Shaping an antibody against a bacterial isomerase domain

The target is a bacterial protein containing a mannose-6-phosphate isomerase type II C-terminal domain.

Target sequence: MANRVERPWGWFENLGSGDGYQVKRLCIHAGQRISLQRHRHRLEHWVVVAGDGELECDGERIAAAPGTTLLVPCGAIHRASAGPSDLLIVEVQRGDLLSEDDIERLADDYQRAPQP

The binder is an antibody Fv with heavy (HC) and light (LC) chains.

Starting sequences: VH: DVQLQESGPSLVKPSQTLSLTCSVTGDSIEYEPLSWIRKFPGNRLEYMGYVSYGGSTKYNPSLKSRISITRDTSKNQYYLDLNSVTTEDTATYYCANGLLDYWGQGTLVTVSA VL: DIVLTQSPATLSVTPGNSVSLSCRASQSVKVFLHWYQQKSHESPRLLIKYASRRVSGIPSRFRGRGRGTRFRLSINSVETEDFGMYFCQQDRIFPDTFGGGTKLEIK

Predicted structure:
Amino acid sequence: MANRVERPWGWFENLGSGDGYQVKRLCIHAGQRISLQRHRHRLEHWVVVAGDGELECDGERIAAAPGTTLLVPCGAIHRASAGPSDLLIVEVQRGDLLSEDDIERLADDYQRAPQP
Amino acid sequence: DVQLQESGPSLVKPSQTLSLTCSVTGDSIEYEPLSWIRKFPGNRLEYMGYVSYGGSTKYNPSLKSRISITRDTSKNQYYLDLNSVTTEDTATYYCANGLLDYWGQGTLVTVSA
Amino acid sequence: DIVLTQSPATLSVTPGNSVSLSCRASQSVKVFLHWYQQKSHESPRLLIKYASRRVSGIPSRFRGRGRGTRFRLSINSVETEDFGMYFCQQDRIFPDTFGGGTKLEIK
């Protein structure tokens, strides 16, 4: 796949899109996690397809394993963390505005979030 | 379609807590946050804050620790508490969904001795 | 907080003429700028979302444009039901803020 977007925690790639939705695949490298974040203009459906780790949404934490699913409502604070192996997630984003400009980072291991 | 309706007292004395309820009927607003907005005399609108479907909140810093927004999903109800009110809190209070495309009819709350 | 400055404060127009309302943000809100109409004793009604996207059911005579700090709402051939208050709102940088409004009234 030549369309991967590299990030400090791993990568993502866009698998397809249509009116009101976009499909991405994320790889979170072992021991890494995406920023603690929220976005107000879209919701996300996550399906773990490989690996292990933890998913968090609005304070609820669940173990990530192949087949684990999570719906991330608009405005919900969420994060995915990889355990000892790379964590692979397929996500469907749904909303009227599907843009990274919608992301608010609350905490980030790579200093991409606003500091107090 | 979604219908939102505010309810609560129309008169509150200074230093008391203003408590309002937003009832959601018709279609559900599942997976969307619920917002509170107020309109002061003179047509100034102020966004007060929201509660996400899962219970996370975010509040306008201008309200500091005076504001609390909570929900009871079993009743499809959302609540606004505003502590230590003054006459400057006199306003029409609205609930709305997270994208502010569905609004309640609003309820006027007057803060007066 | 992001300050949204709307101008003019009042706009008098004869039905059939076209108008343009201005909203200026104190810093960039990208496309996270929305337009509302509010008539007396009614709740706000969303007209345009994300600067230019008309909400379903809103007449095509309403058009929004802009990005960043400067936005306009145009109403081609104003009709009598269009009179009332118009507000812009941003939700790019919390807290959300609203403009002071433009009153559209009959000339």

The target site mixes basic R38 and R40, acidic D58, D96 and D101, the ring of H41, and nonpolar L71, P73 and L97. Antibody residues always carry HC or LC, and unprefixed residues are the target's. Numbering runs sequentially along each chain.

Every structure and outcome here is a computed prediction, not a lab measurement. Each variant is compared with the parent, the best design so far.

Q: HC Y53F alters a ring resting on P73, LC K49Y replaces a salt bridge partner of D96, and LC D91S shortens a hydrogen-bond partner of H41. What is the binding consequence?

A: Greatly reduced predicted binding, so the parent stays. No reliable pose emerges, leaving the loss of polar contacts only a possible cause.

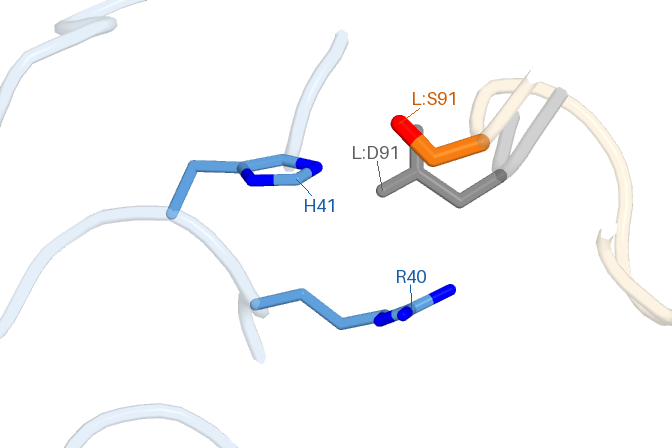
LC D91S near target R40 and H41, with the old side chain gray, the new one orange and target residues blue. Throughout, dashed lines are the polar contacts of just the one model drawn; the discussion ignores those that don't recur across predictions.

Q: HC Y31W enlarges a ring lying against L71 and P73. LC F32L removes one touching H41, L97, D101 and D102. Which way does binding move?

A: Sharply downward in the prediction. The antibody cannot be placed confidently, though either ring's shape may matter.

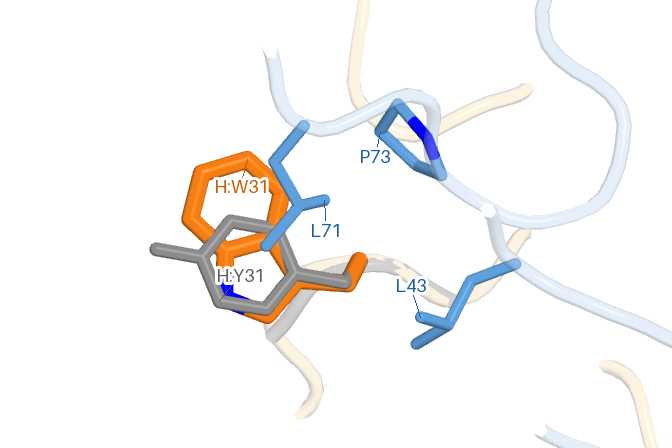
HC Y31W beside target L43, L71 and P73.

Q: HC K58 bridges to E104 but sits near positive R38, while LC F94 grazes R40. Tighter or looser after HC K58F and LC F94L?

A: Predicted tighter, and this becomes the parent. HC F58 only brushes R38, LC L94 settles against R40, and HC Y50 gains a hydrogen bond to the G75 backbone. Relieving charge repulsion may outweigh the lost salt bridge, but either substitution could be responsible.

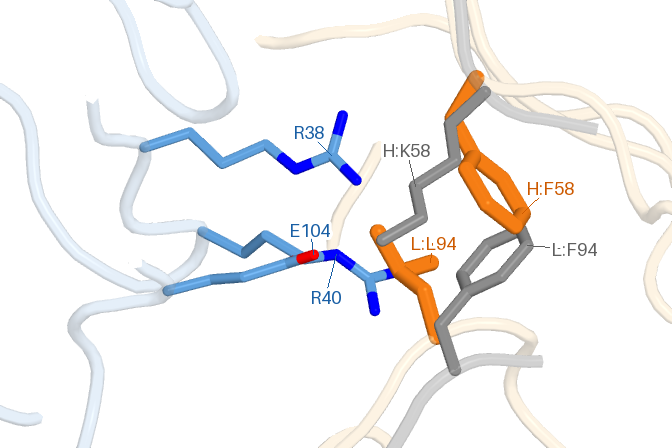
HC K58F and LC F94L with target R38, R40 and E104.

Q: HC Y31E puts an acid where a ring touches L43 and L71, and LC D91Y replaces the acid bonded to H41. What follows for binding?

A: Much weaker predicted binding. HC E31 gains a salt bridge to R94 but leaves L71, and LC Y91 contacts H41 without the hydrogen bond. The new contacts seem poor compensation.

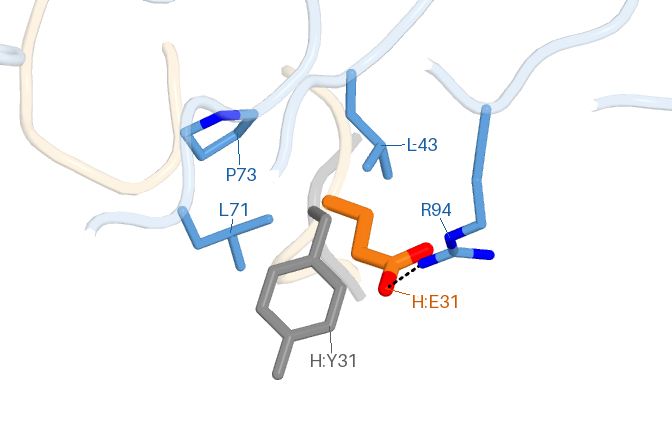
HC Y31E among target L43, L71, P73 and R94.

Q: HC G54 and HC S56 both hydrogen-bond to D58, and the serine also touches I77. Where do HC G54Y and HC S56E take binding?

A: Downward, as modelled. HC Y54 reaches C57, D58 and P73, but HC Y31 loses its backbone bond to C74. HC E56 lies against D58, where like charges probably repel.

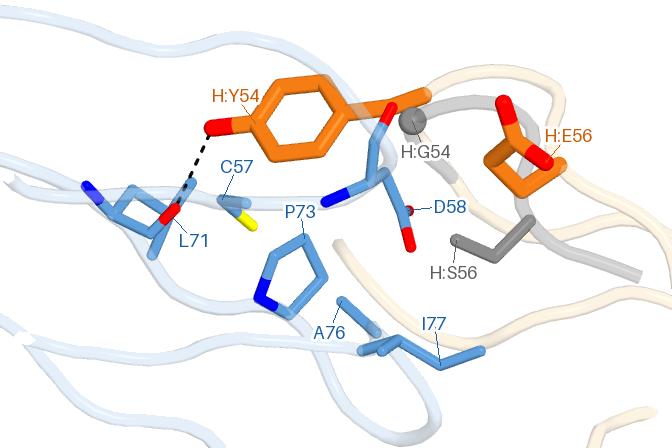
HC G54Y and HC S56E around target C57, D58, P73 and I77.

Q: HC L99I reshapes a side chain against H41, and LC R53G removes one bonded to the D96 backbone. Tighter or looser?

A: Neither, really: predicted binding is similar, and the parent stays. HC I99 skims H41 and LC G53 has no lasting contact. A new backbone bond from HC S56 to D58 may offset these losses.

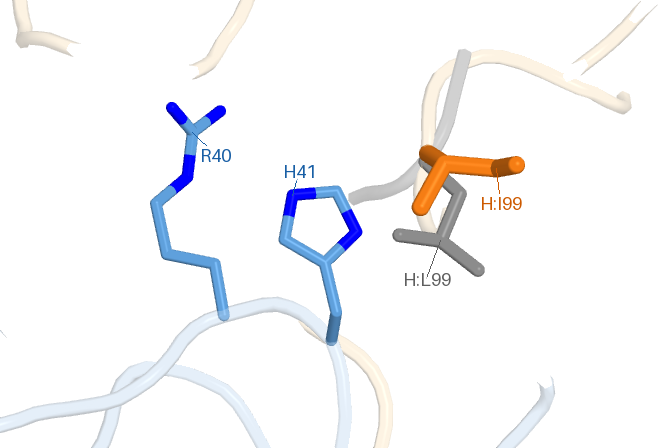
HC L99I beside target R40 and H41.

Q: HC F58 brushes R38, LC F32 touches H41, L97, D101 and D102, and LC D91 bonds to H41. What do HC F58S, LC F32W and LC D91G do?

A: They greatly reduce predicted binding. HC S58 hydrogen-bonds to R38 and both new LC residues to H41, but LC W32 leaves D101 and D102, and LC Y50 stops packing against H41. Hydrogen bonds apparently cannot replace that fit.

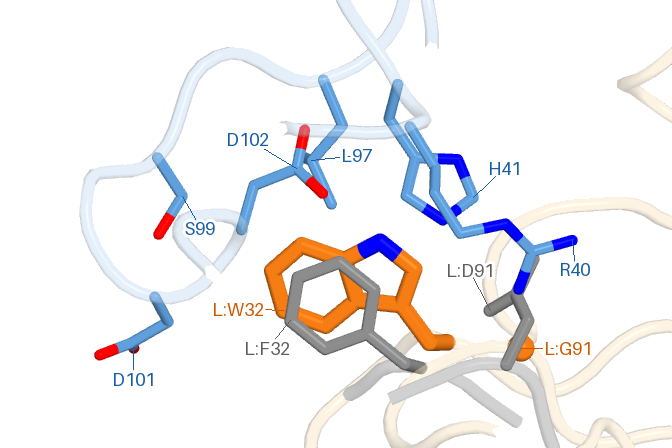
LC F32W and LC D91G with target H41, L97, D101 and D102.

Q: HC S56M replaces the hydroxyl bonded to D58, and LC L94Q makes the side chain against R40 polar. Which direction does binding take?

A: Steeply downward, by prediction. HC M56 touches D58 without bonding and loses I77, while LC Q94 hardly reaches the target. Both losses plausibly contribute.

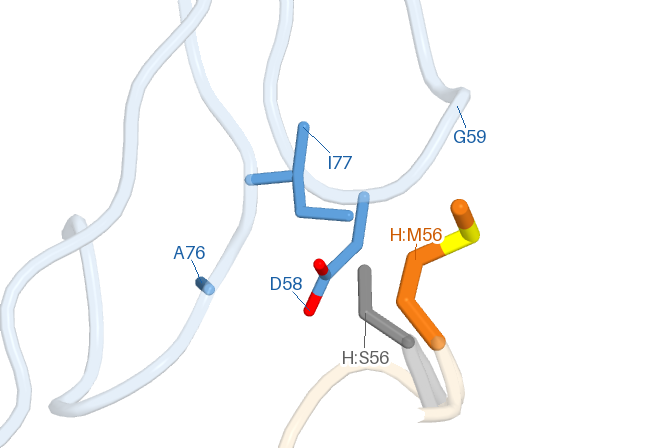
HC S56M near target D58, G59, A76 and I77.

Q: HC E30K reverses a charge with no stable target contact. LC F32Y adds a hydroxyl to the ring against H41, L97, D101 and D102. Tighter or looser?

A: Tighter in the model, and both substitutions carry forward. HC K30 still makes no lasting contact, and LC Y32 keeps only H41 and L97. The contacts do not explain the gain.

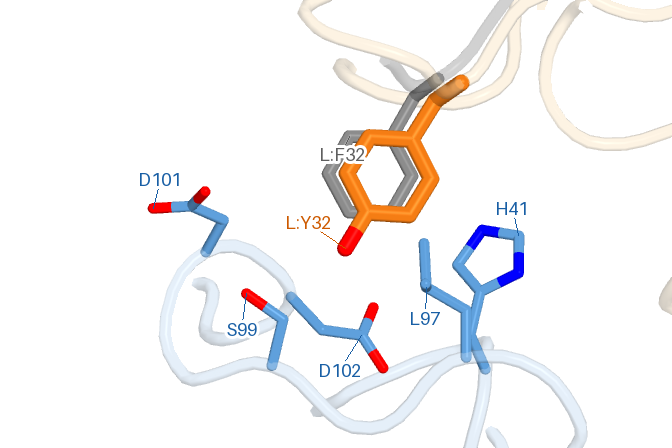
LC F32Y among target H41, L97, D101 and D102.

Q: HC P33 rests on C74, HC S52 bonds to D58, and LC Y50 engages H41 and L97. What is the consequence of HC P33Y, HC S52M and LC Y50N?

A: Predicted binding falls a long way, with no trustworthy pose. Crowding in the heavy-chain loops or loss of the light-chain ring could be responsible.

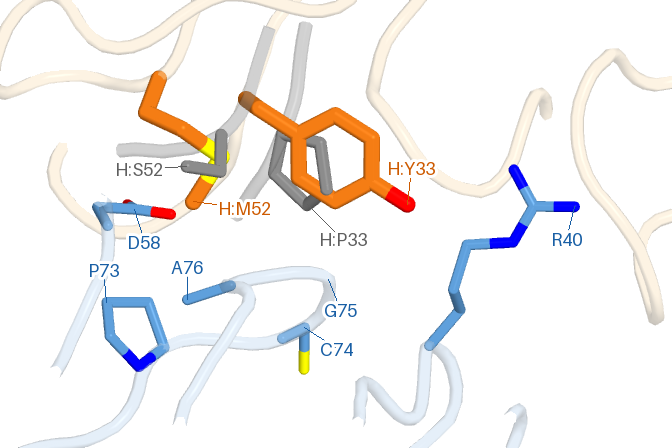
HC S52M and HC P33Y near target R40, D58, P73 and C74.

Q: HC Y53F trims the ring on P73, and LC L94R replaces the leucine against R40. Does binding shift up or down?

A: Down, the model predicts. HC F53 keeps its P73 contact. LC R94 bridges to E104 but sits close to R38 and R40, again suggesting that positive charge is costly here.

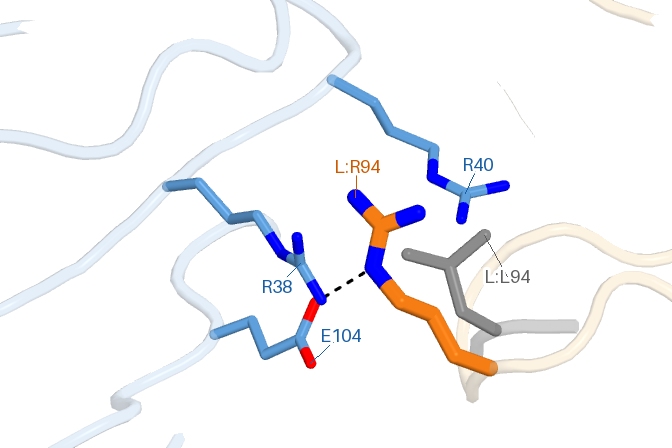
LC L94R with target R38, R40 and E104.

Q: LC Y32F removes the hydroxyl from the ring on H41 and L97, and LC S52T changes a residue without steady contact. Tighter or looser?

A: Predicted binding is about level, so the parent stays. LC F32 regains D101 and D102, while LC T52 remains unengaged. Either ring appears acceptable, hinting that HC E30K drove the earlier gain.

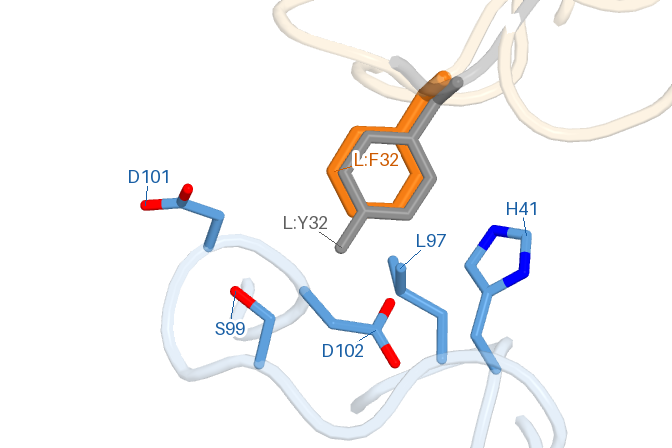
LC Y32F beside target H41, L97, D101 and D102.

Q: HC P33G removes the proline on C74, HC L34V shortens its noncontacting neighbour, and LC Y32F again alters the ring on H41 and L97. What happens to binding?

A: Predicted binding is enhanced, making this the parent. Neither new HC residue holds a target contact, and LC F32 recovers D101 and D102. Elsewhere, HC Y47 and HC L99 engage R40, and the HC T57 backbone bonds to R38. Since LC Y32F brings no gain in the previous variant, the HC pair may help by letting the heavy chain settle differently.

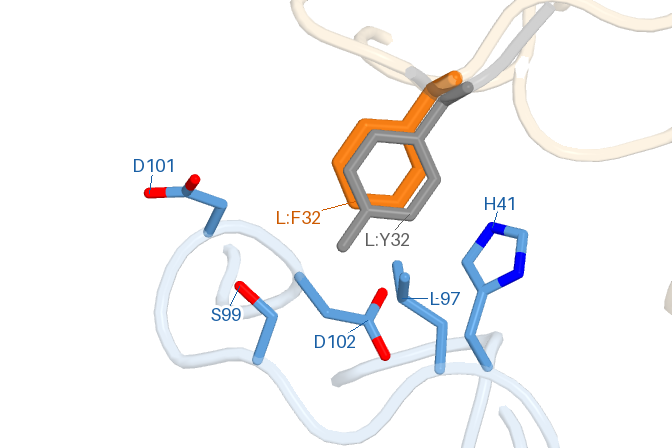
LC Y32F with target H41, L97, S99, D101 and D102.

Q: HC Y50 bonds to R38 and G75, HC L99 touches R40 and H41, and LC Y50 meets H41, D96 and L97. Where do HC Y50H, HC L99H and LC Y50M send binding?

A: Far downward in the prediction. Without a dependable pose, the cause cannot be assigned among these well-connected positions.

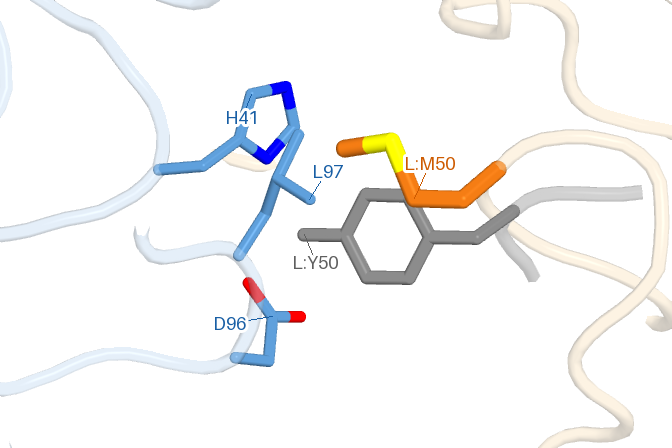
LC Y50M near target H41, D96 and L97.

Q: HC Y31H changes the ring on L43 and L71, and HC G54S adds a side chain where glycine grazes D58 and P73. Tighter or looser?

A: Predicted looser. HC H31 keeps its contacts and HC S54 bonds to D58, but HC S52 loses its own bond there and HC Y50 its bond to R38. The new serine may disturb an existing network.

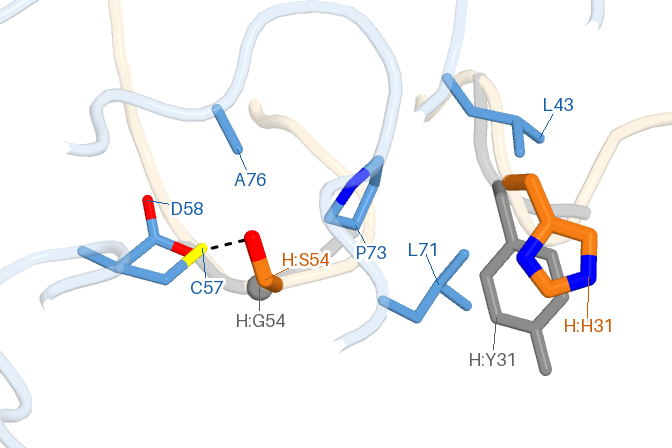
HC Y31H and HC G54S with target L43, D58, L71 and P73.

Q: HC Y50E replaces the tyrosine bonded to R38 and G75, and LC L94I rebranches the side chain on R40. How does binding respond?

A: Modelled binding is greatly reduced. HC E50 forms a salt bridge with R40 but gives up the tyrosine's contacts, and LC I94 makes only glancing ones. Complementary charge seems insufficient without the matching shape.

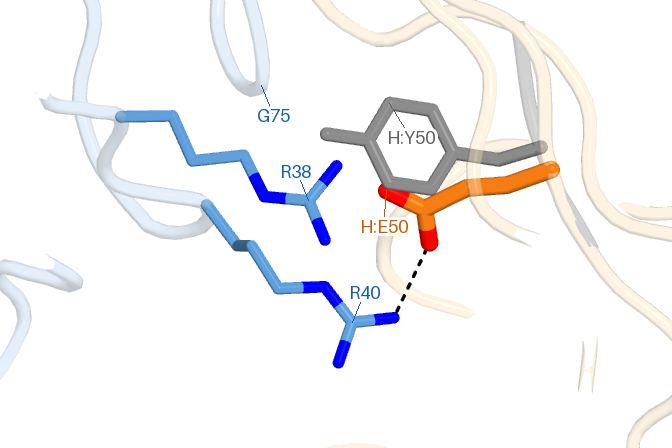
HC Y50E beside target R38, R40 and G75.

Q: HC Y53 rests on P73, HC L99 touches R40 and H41, and LC D96 pairs with R40. Which way do HC Y53F, HC L99F and LC D96Q move binding?

A: Strongly downward, as computed. HC F53 retains P73, but HC F99 trades R40 for C74, and LC Q96 loses the salt bridge. HC Y47 and HC G98 also release R40, making that disrupted network the likely cause.

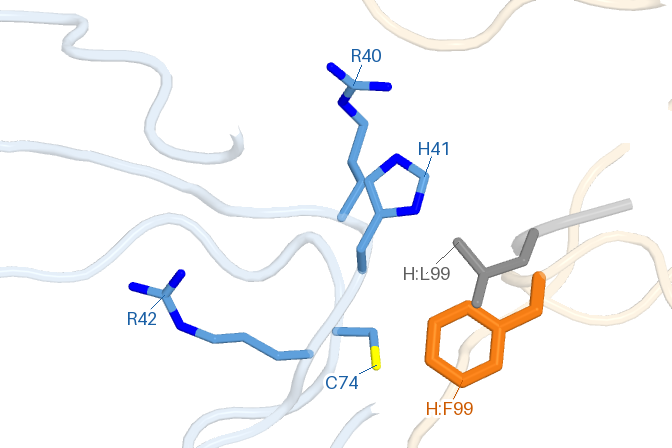
HC L99F among target R40, H41, R42 and C74.

The best design overall carries HC E30K, HC P33G, HC L34V, HC K58F and LC F94L. It has a confidently modelled interface and is predicted to bind far better than the start.

Final sequences: VH: DVQLQESGPSLVKPSQTLSLTCSVTGDSIKYEGVSWIRKFPGNRLEYMGYVSYGGSTFYNPSLKSRISITRDTSKNQYYLDLNSVTTEDTATYYCANGLLDYWGQGTLVTVSA VL: DIVLTQSPATLSVTPGNSVSLSCRASQSVKVFLHWYQQKSHESPRLLIKYASRRVSGIPSRFRGRGRGTRFRLSINSVETEDFGMYFCQQDRILPDTFGGGTKLEIK

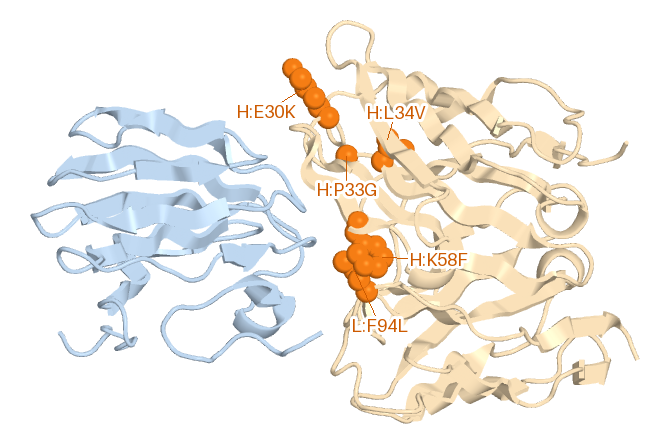
The final complex, with the target pale blue, the binder pale orange and side chains that differ from the start as orange spheres.

The predictions favor surrounding R40 with an acid at LC D96, leucines at LC L94 and HC L99, and hydrogen bonds from HC Y47 and the HC G98 backbone. Beside R38 they favor uncharged rings, HC Y50 and HC F58. H41 suits LC D91, LC Y50 and either LC F32 or LC Y32. D58 suits the small hydroxyls of HC S52 and HC S56, while HC Y31 and HC Y53 cover the nonpolar patch of L43, L71 and P73. LC K30 and LC K49 complement the target's D101 and D96, and the compact HC G33 and HC V34 may help indirectly.

The predictions disfavor positive charge beside R38 and R40, bulky or acidic replacements near D58, and trading a well-seated ring for a salt bridge. Because every variant combines substitutions, these preferences are inferences about individual positions.